# Shaping an Antibody Fv Against S-adenosylmethionine Decarboxylase

The target is a bacterial S-adenosylmethionine decarboxylase proenzyme: MAKKFLGIHVIAELHGCNPEILNNPELITQILLKAAKDAKVTVVDYITKKFEPQGVSAVVVISESHITIHTWPEIEYAALDFYTCGEEDPEKAVREIAKDLGTREMTIFKATRGNINKIKKILKQKRENGEDGKNETRAKQIQVLL

The starting Fv, numbered sequentially along each chain: VH: EVQLVQSGPELKKPGASVKVSCKASGYTFTLYLMNWVRQAPGQGLEWMGWINPILGKTTYADDFKGRFVFSLDTSVSTAYLQISSLKAEDTAVYYCERSVNEGNWGQGTLVTVSS VL: DIQVTQSPSSLSASVGDRVTITCITSTDVNYALNWYQQKPGKVPKLLISGASTLKPGVPSRFSGSGSGTDFTLTISSLQPEDVATYYCLQFRSRVFTFGQGTKVEIK

Predicted structure:
Amino acid sequence: MAKKFLGIHVIAELHGCNPEILNNPELITQILLKAAKDAKVTVVDYITKKFEPQGVSAVVVISESHITIHTWPEIEYAALDFYTCGEEDPEKAVREIAKDLGTREMTIFKATRGNINKIKKILKQKRENGEDGKNETRAKQIQVLL
Amino acid sequence: EVQLVQSGPELKKPGASVKVSCKASGYTFTLYLMNWVRQAPGQGLEWMGWINPILGKTTYADDFKGRFVFSLDTSVSTAYLQISSLKAEDTAVYYCERSVNEGNWGQGTLVTVSS
Amino acid sequence: DIQVTQSPSSLSASVGDRVTITCITSTDVNYALNWYQQKPGKVPKLLISGASTLKPGVPSRFSGSGSGTDFTLTISSLQPEDVATYYCLQFRSRVFTFGQGTKVEIK
């Protein structure tokens, strides 16, 4: 199947989460890292920040993009997103994180990123205008991802 | 600096009611759960449930659904445990605890129920 | 409700001994498990949060390990002041559960 986009971005609203987990930066980090491992993505780095008086923000950088979370323990809410440039849909990993947070109600939004047809149209326009050859290595790299 | 000060011991007869207070200081009262824990004489700790001050939500362990009621008075930063229709097996020390990960406990309130 | 089983229910050891206490949960709690110490006549004290995070002021001879369903509290060299009952608590679910407790005594 030809690729139609470069990546998939899942954004989730997590409600009714366990506030004791949401306010624990070590647990939040462990949950995100476990989800990355189970999704078979390579973790590059991560940062976790505990806020006063409540809440945790964490970012996990992966070779395929990122996982981020922000928590509001006092209202049992978390904002989660998982973006990957790989072919695999991160929705399963998002649902795993939601389960580990004790989420009672979840809303998922999913977007594709990097429209391949638009990129191909831009590359074709460059060839027709005589601009091809200037970024051949970069164009070949994009074509490999297709 | 965080303190949880509970009301004094209570001696009650079966069928009465009791209201234990837990006055908090040194933190923003409404931002943290308040847990209640029971310890019968010579027995282990039993988690009873929690109350969320912002959402007004409570959660009770199964054994504590019904006669046990958590409430708050945010104007005086105080949590309450009310036990109705007291039974002899309600004899215990009752603790309040600010969130399970913070490590702040009240000193405990002994409630004794005897004829 | 998630069931939590501690073992042993009691133990007696000499000063300097390595002591281990286990908690087993009926379902996977990930790392959502705390350890508490209650000395005779005292209020409980949180020692370890999230399976392995030692709380400030707790002696380094205490450590916690495990994840999922199997958890261990270790005292690397038992001291006289460690005479207490130790409890674990799972907080993965909305309804939290204490273990039954482990009484630690000095021979």

All structures and binding outcomes here are computed predictions, with no measurements behind them.

## Round 1: VH L31E and VL S93F

VH Leu31 rests against the target's Pro53, Gln54 and Glu74, while VL Ser93 only grazes target Asn18. (Residues without a VH or VL label belong to the target.) With both swaps, predicted binding is reduced, so the starting Fv remains the working design.

VH Glu31 loses that packing and sits near Glu52, and neighboring VH Tyr32 lets go of Pro53 and Gln54. VL Phe93 adds little. Lost packing and charge repulsion are plausible causes, though neither swap is tested alone.

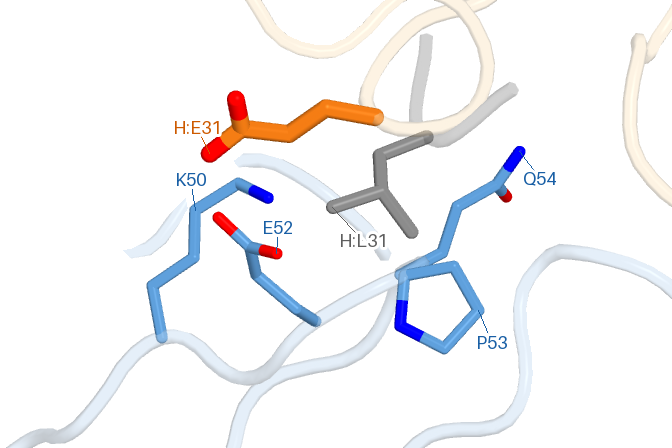
VH L31E near Lys50, Glu52, Pro53 and Gln54, with the old binder overlaid on the new pose, the old side chain gray, the new one orange and target residues blue. Here and below, any dashes link polar atoms that lie close in one sampled model; some don't hold up in repeat predictions, and the text doesn't count them.

## Round 2: VL T53K

VL Thr53 makes only glancing contact with Glu26. The swap is predicted to be neutral and is not kept.

The lysine packs against Glu26 and forms a salt bridge. At the interface edge, such a pair may barely repay the cost of shedding water and ordering a flexible side chain.

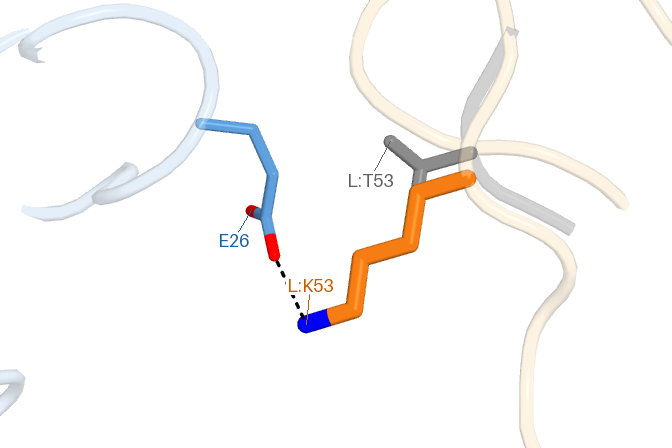
VL T53K beside Glu26.

## Round 3: VL F91S

VL Phe91 lies against Glu20 and Leu27, and its backbone hydrogen-bonds to Asn18. Serine here is predicted to be severely damaging and is discarded.

No reliable pose emerges. Serine is probably too small and polar to replace the ring's nonpolar packing.

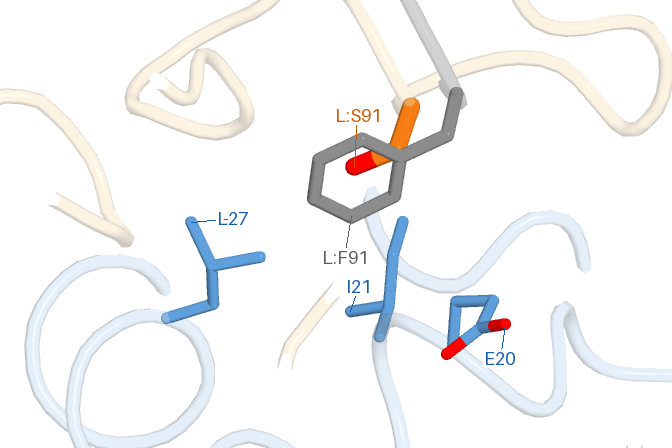
VL F91S with Glu20, Ile21 and Leu27.

## Round 4: VH S99D, VL Y31W and VL R94V

VH Ser99 hydrogen-bonds to Glu20, and VL Tyr31 leans on Leu27 and Gln30. VL Arg94 bonds to the Gly16 backbone, forms a salt bridge with Glu76 and lies against like-charged Arg104. The variant underperforms by a wide margin in silico and is dropped.

Its placement is too uncertain to read contacts. An aspartate facing Glu20 could be repulsive, but the other swaps may contribute.

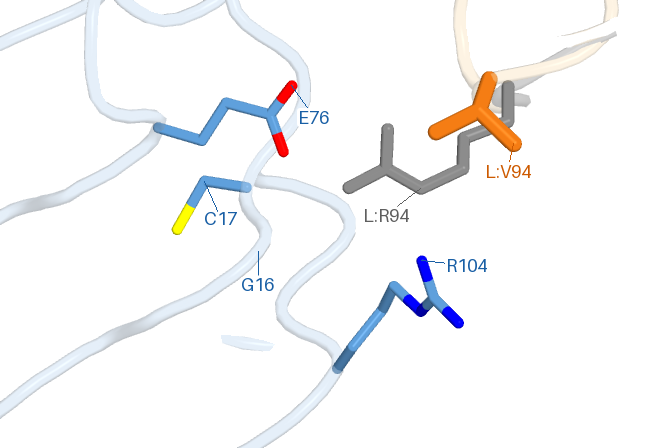
VL R94V overlaid on the earlier pose, with Gly16, Cys17, Glu76 and Arg104.

## Round 5: VH L31Q, W50S and V100R

VH Leu31 covers Pro53, Gln54 and Glu74, and VH Trp50 brushes Glu76. VH Val100 holds Glu20 through packing and a backbone hydrogen bond. Predicted binding is sharply reduced, and the working design stands.

Again the complex cannot be modelled with confidence. All three swaps replace hydrophobic side chains with polar ones, and this round cannot apportion the blame.

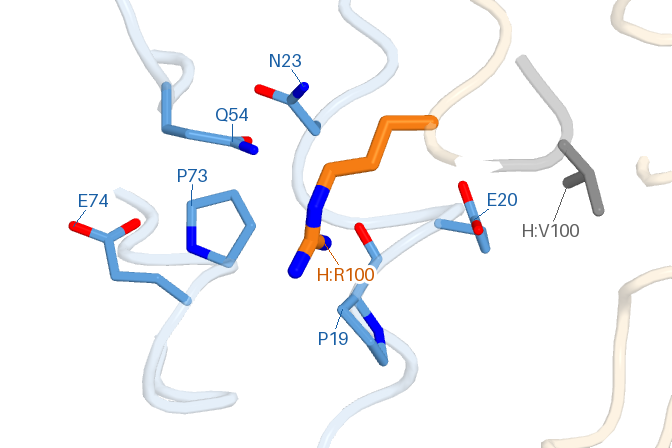
VH V100R overlaid on the earlier pose, with Pro19, Glu20, Asn23, Gln54, Pro73 and Glu74.

## Round 6: VH L33V, VL S93A and VL R94M

VH Leu33 contacts Pro19 and Glu20, VL Ser93 skims Asn18, and VL Arg94 reaches Gly16, Glu76 and Arg104. The combination is predicted to be tolerated but is not adopted.

VH Val33 retains only Pro19, which VH Trp50 now also touches, and VL Ala93 stays marginal. VL Met94 packs against Cys17 and Asn18. New packing and relief from Arg104's charge may offset the lost salt bridge.

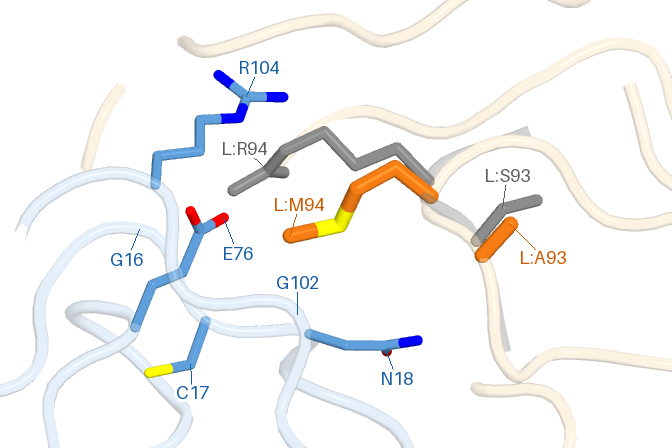
VL R94M and S93A near Gly16, Cys17, Asn18, Glu76 and Arg104.

## Round 7: VH Y32L and VL F91I

VH Tyr32 bonds to the Pro53 backbone and rests on Gln54, while VL Phe91 meets Asn18, Glu20 and Leu27. Predicted binding is essentially unchanged, so neither swap is carried forward.

VH Leu32 packs against Pro53 and Gln54. VL Ile91 keeps Leu27 and the backbone bond to Asn18. Given the serine result, VL 91 seems to need hydrophobic bulk more than an aromatic ring.

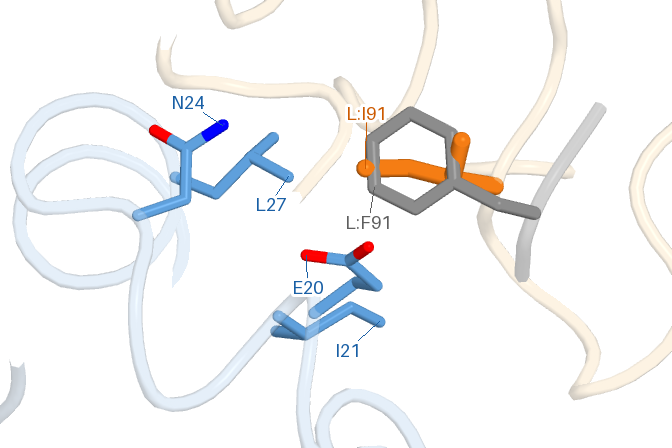
VL F91I with Glu20, Ile21, Asn24 and Leu27.

## Round 8: VL Y31N and S93P

VL Tyr31 sits on the helix bearing Leu27 and Gln30, and VL Ser93 hardly reaches Asn18. This pair is predicted to be deleterious and is set aside.

The shorter VL Asn31 scarcely meets the helix. VL Pro93 gains a backbone bond to Asn18, but VL Arg94 loses its salt bridge to Glu76. Thinner packing or a stiffened loop could be responsible.

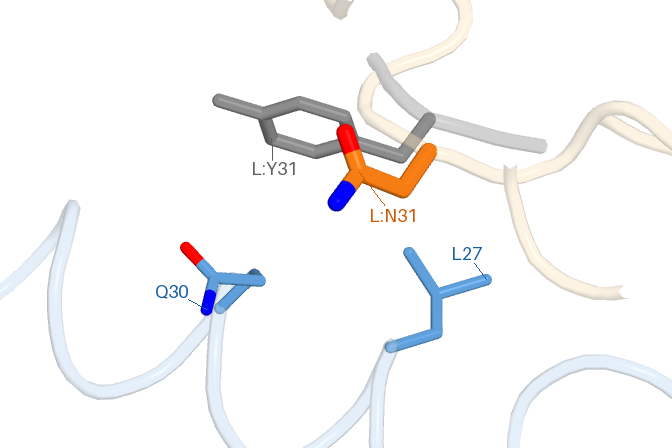
VL Y31N opposite Leu27 and Gln30.

## Round 9: VH L33T

VH Leu33, in CDR-H1, presses against Pro19 and Glu20. With threonine, predicted binding is improved, and this variant becomes the working design.

Threonine hydrogen-bonds to Glu20, while VH Asn101 shifts its bond from that residue's backbone to its side chain. The hydroxyl probably helps satisfy an enclosed carboxylate, which neither leucine nor valine can do.

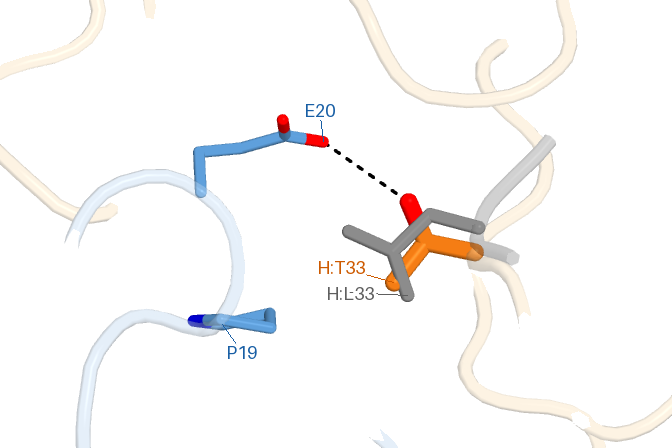
VH L33T beside Pro19 and Glu20.

## Round 10: VH Y32S, VH S99K and VL R92Y

VH Tyr32 contacts Pro53 and Gln54, and VH Ser99 bonds to Glu20. VL Arg92 forms a salt bridge with Asp100 and a backbone bond to Asn18. Together the swaps are predicted to be harmless, but the working design stays.

VH Ser32 disengages, VH Lys99 bonds to Gln54 instead, and VH Thr33 loses its bond to Glu20. VL Tyr92 keeps Asn18 while packing against and hydrogen-bonding to Asp100. Gains and losses may be cancelling.

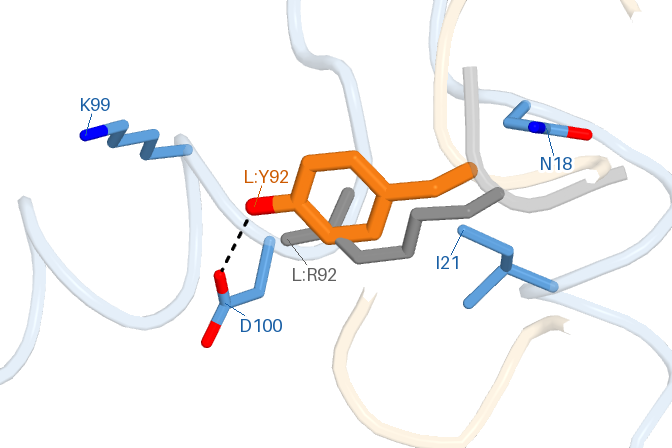
VL R92Y with Asn18, Ile21, Lys99 and Asp100.

## Round 11: VH V100K and VL N30Q

VH Val100 packs against Glu20 and bonds to it through the backbone, while VL Asn30 lightly touches Gln30 and Ile31. The pair underperforms in silico and is rejected.

VH Lys100 keeps the backbone bond but loses the packing, and forms no salt bridge. The bonds from VH Thr33 to Glu20 and VH Asn52 to Glu76 disappear. VL Gln30 remains peripheral, making the lysine the likelier cause.

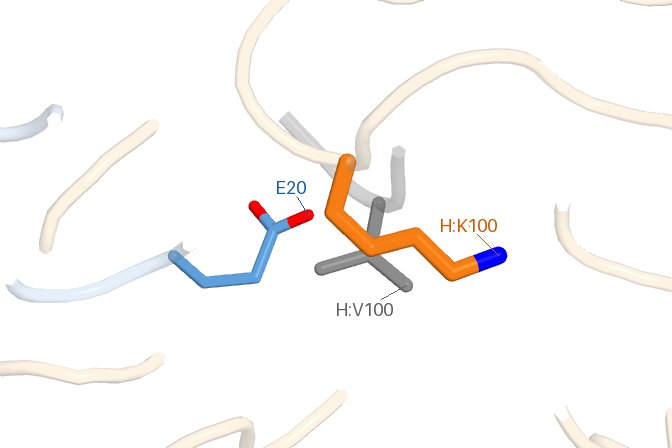
VH V100K beside Glu20.

## Round 12: VH V100R

VH Val100, the CDR-H3 residue lying against Glu20, now changes alone. Arginine is predicted to be very harmful, so valine stays.

The arginine itself makes extensive contact, packing against Pro19, Glu20, Asn23 and Pro73 and bonding to Gln54 and the Pro73 backbone. However, VH Thr33 and VH Asn101 lose side-chain bonds to Glu20, and VH Asn52 releases Glu76. As with lysine, a long side chain appears to disrupt its neighbors, even when its partner is acidic.

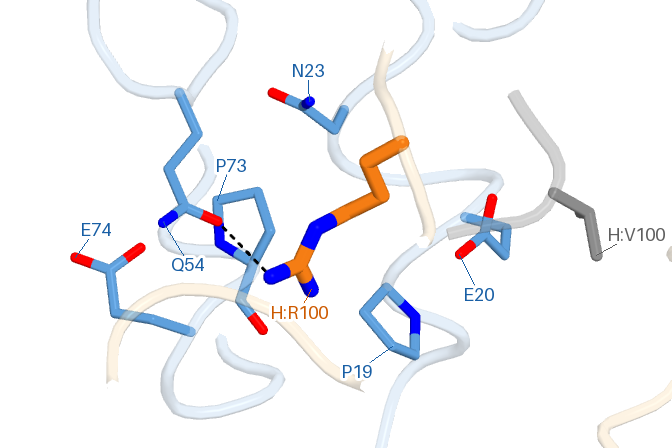
VH V100R, with the old binder overlaid on the new pose, among Pro19, Glu20, Asn23, Gln54, Pro73 and Glu74.

## Round 13: VH L55F

VH Leu55, in CDR-H2, nestles against Ile75 and Glu76. Phenylalanine reduces predicted binding and is not retained.

The ring finds no stable contact with the target. Its flat, rigid shape probably fits this spot less well than branched leucine does.

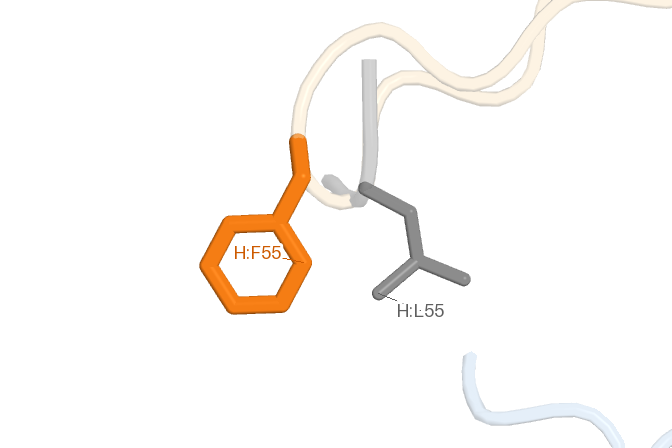
VH L55F, with the old binder overlaid on the new pose and no target residue close enough to draw.

## Round 14: VH Y32R

VH Tyr32 packs against Gln54 and bonds to the Pro53 backbone. Arginine leaves predicted binding about the same, and the working design keeps tyrosine.

The Pro53 bond survives, but the new charge lies near Lys50, and VH Leu31 loses its backbone bond to Gln54. The contacts do not explain why these changes cost so little.

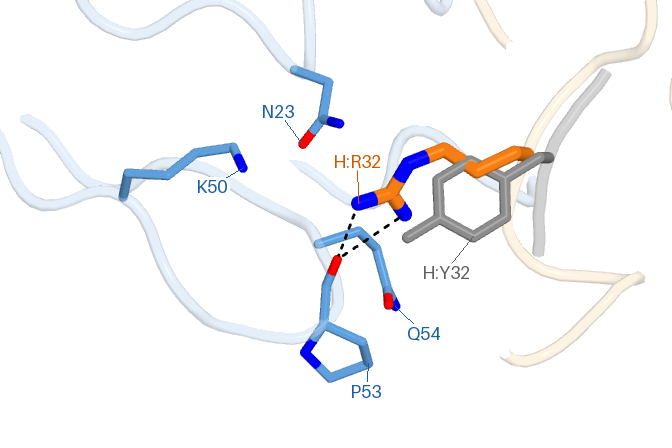
VH Y32R with Asn23, Lys50, Pro53 and Gln54.

## Round 15: VH Y32F and VL R92Y

VH Tyr32 engages Pro53 and Gln54, while VL Arg92 engages Asn18 and Asp100. The pair is predicted to be beneficial, and both swaps enter the working design.

VH Phe32 gives up the hydrogen bond but packs against both partners. VL Tyr92 trades the salt bridge for a hydrogen bond to Asp100, keeping its other contacts. Rings may pack here at less cost in desolvation, though neither swap can be credited separately.

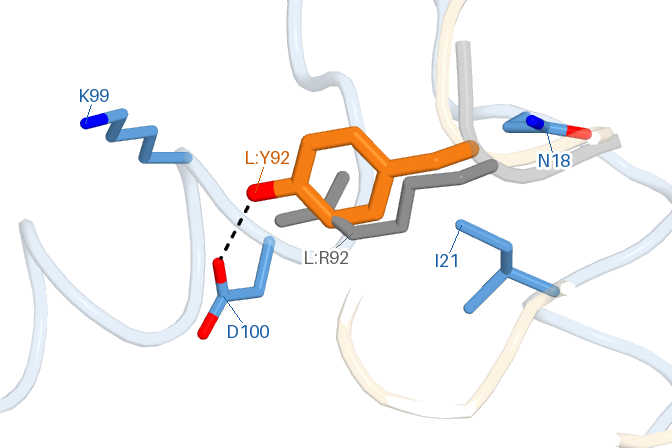
VL R92Y near Asn18, Ile21, Lys99 and Asp100.

## Round 16: VH I54K, VL K55R and VL F96E

VH Ile54 rests on Glu74, VL Lys55 has no consistent target contact, and VL Phe96 touches Glu20. This variant outperforms the working design in silico and replaces it.

VH Lys54 still packs against Glu74, without a salt bridge, and VL Arg55 remains out of contact. VL Glu96 brings negative charge close to Glu20, normally a liability. VH Asn101 gains bonds to Asn24 and the Glu20 backbone. These bonds, or lysine's attraction to an acidic patch, may help, but the contacts give no clear explanation.

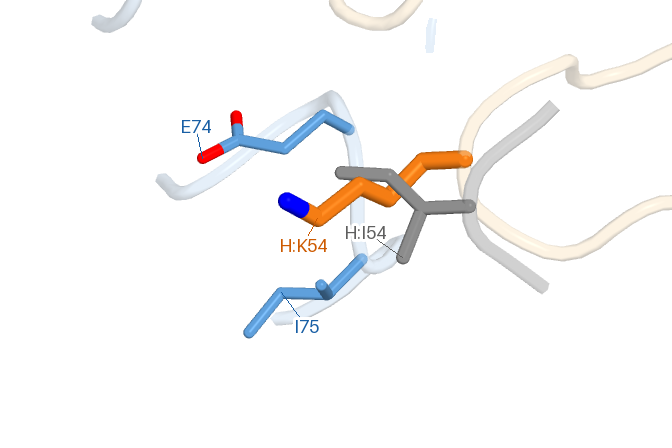
VH I54K beside Glu74 and Ile75.

## Round 17: VH T33I and VL F91Y

VH Thr33 touches Pro19 and hydrogen-bonds to Glu20. VL Phe91 covers Glu20, Ile21 and Leu27, with its backbone bonded to Asn18. These swaps are predicted to be damaging and are left out.

VL Tyr91 keeps those contacts and adds a bond to Asn24. VH Ile33 packs against Glu20 but cannot hydrogen-bond to it, and VH Ser99 loses its bond there too. Round 9 makes the missing threonine hydroxyl the likelier cause.

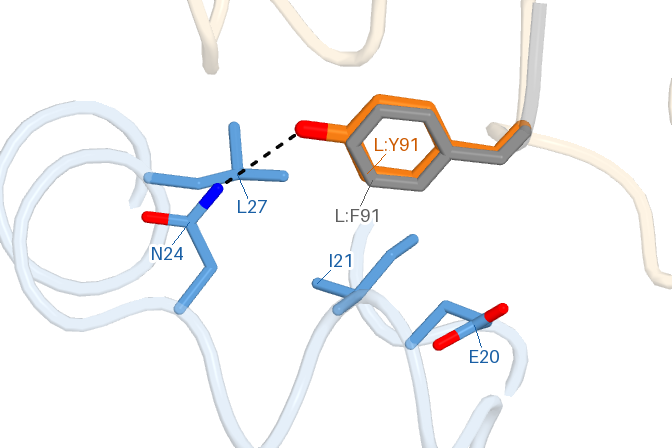
VL F91Y with Glu20, Ile21, Asn24 and Leu27.

## What this target wants

The best design comes from round 16 and carries VH Y32F, L33T and I54K with VL K55R, R92Y and F96E: VH: EVQLVQSGPELKKPGASVKVSCKASGYTFTLFTMNWVRQAPGQGLEWMGWINPKLGKTTYADDFKGRFVFSLDTSVSTAYLQISSLKAEDTAVYYCERSVNEGNWGQGTLVTVSS VL: DIQVTQSPSSLSASVGDRVTITCITSTDVNYALNWYQQKPGKVPKLLISGASTLRPGVPSRFSGSGSGTDFTLTISSLQPEDVATYYCLQFYSRVETFGQGTKVEIK

Its predicted binding is greatly improved over the start, and its interface is modelled with confidence.

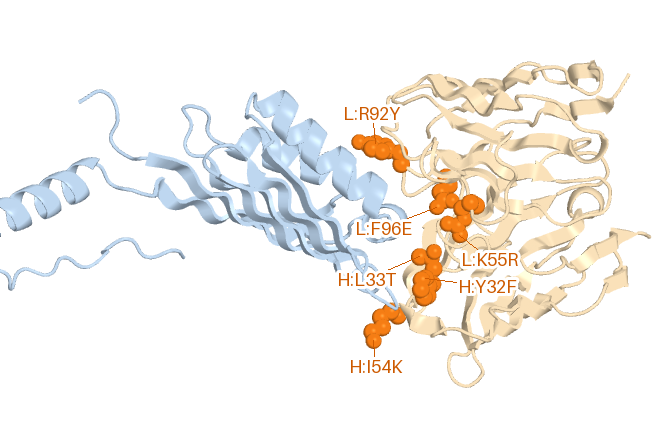
The final complex, with the target pale blue, the binder pale orange and side chains that differ from the start as orange spheres.

The predictions favor surrounding Glu20 with small hydrogen-bonding groups and snug packing: threonine at VH 33, supported by VH Ser99, VH Asn101 and compact VH Val100. VL 91 needs a sizeable hydrophobic side chain against Leu27.

Around this center, they favor leucine at VH 55 against Ile75 and Glu76 and, less certainly, VH Leu31 over Pro53 and Gln54 and VL Tyr31 by Gln30. VH Phe32 and VL Tyr92 are favored as a pair, although VH 32 tolerates varied chemistry. VH Asn52, VH Lys57 and VL Arg94 supply polar partners for Glu76, with the arginine apparently replaceable. The round 16 swaps are supported only as a set.

The predictions argue against long basic residues at VH 100, a small polar residue at VL 91, phenylalanine at VH 55 and, probably, acids at VH 31 or VH 99. An added contact or salt bridge does not ensure a predicted gain, especially if it unsettles the bonds around Glu20 and Glu76.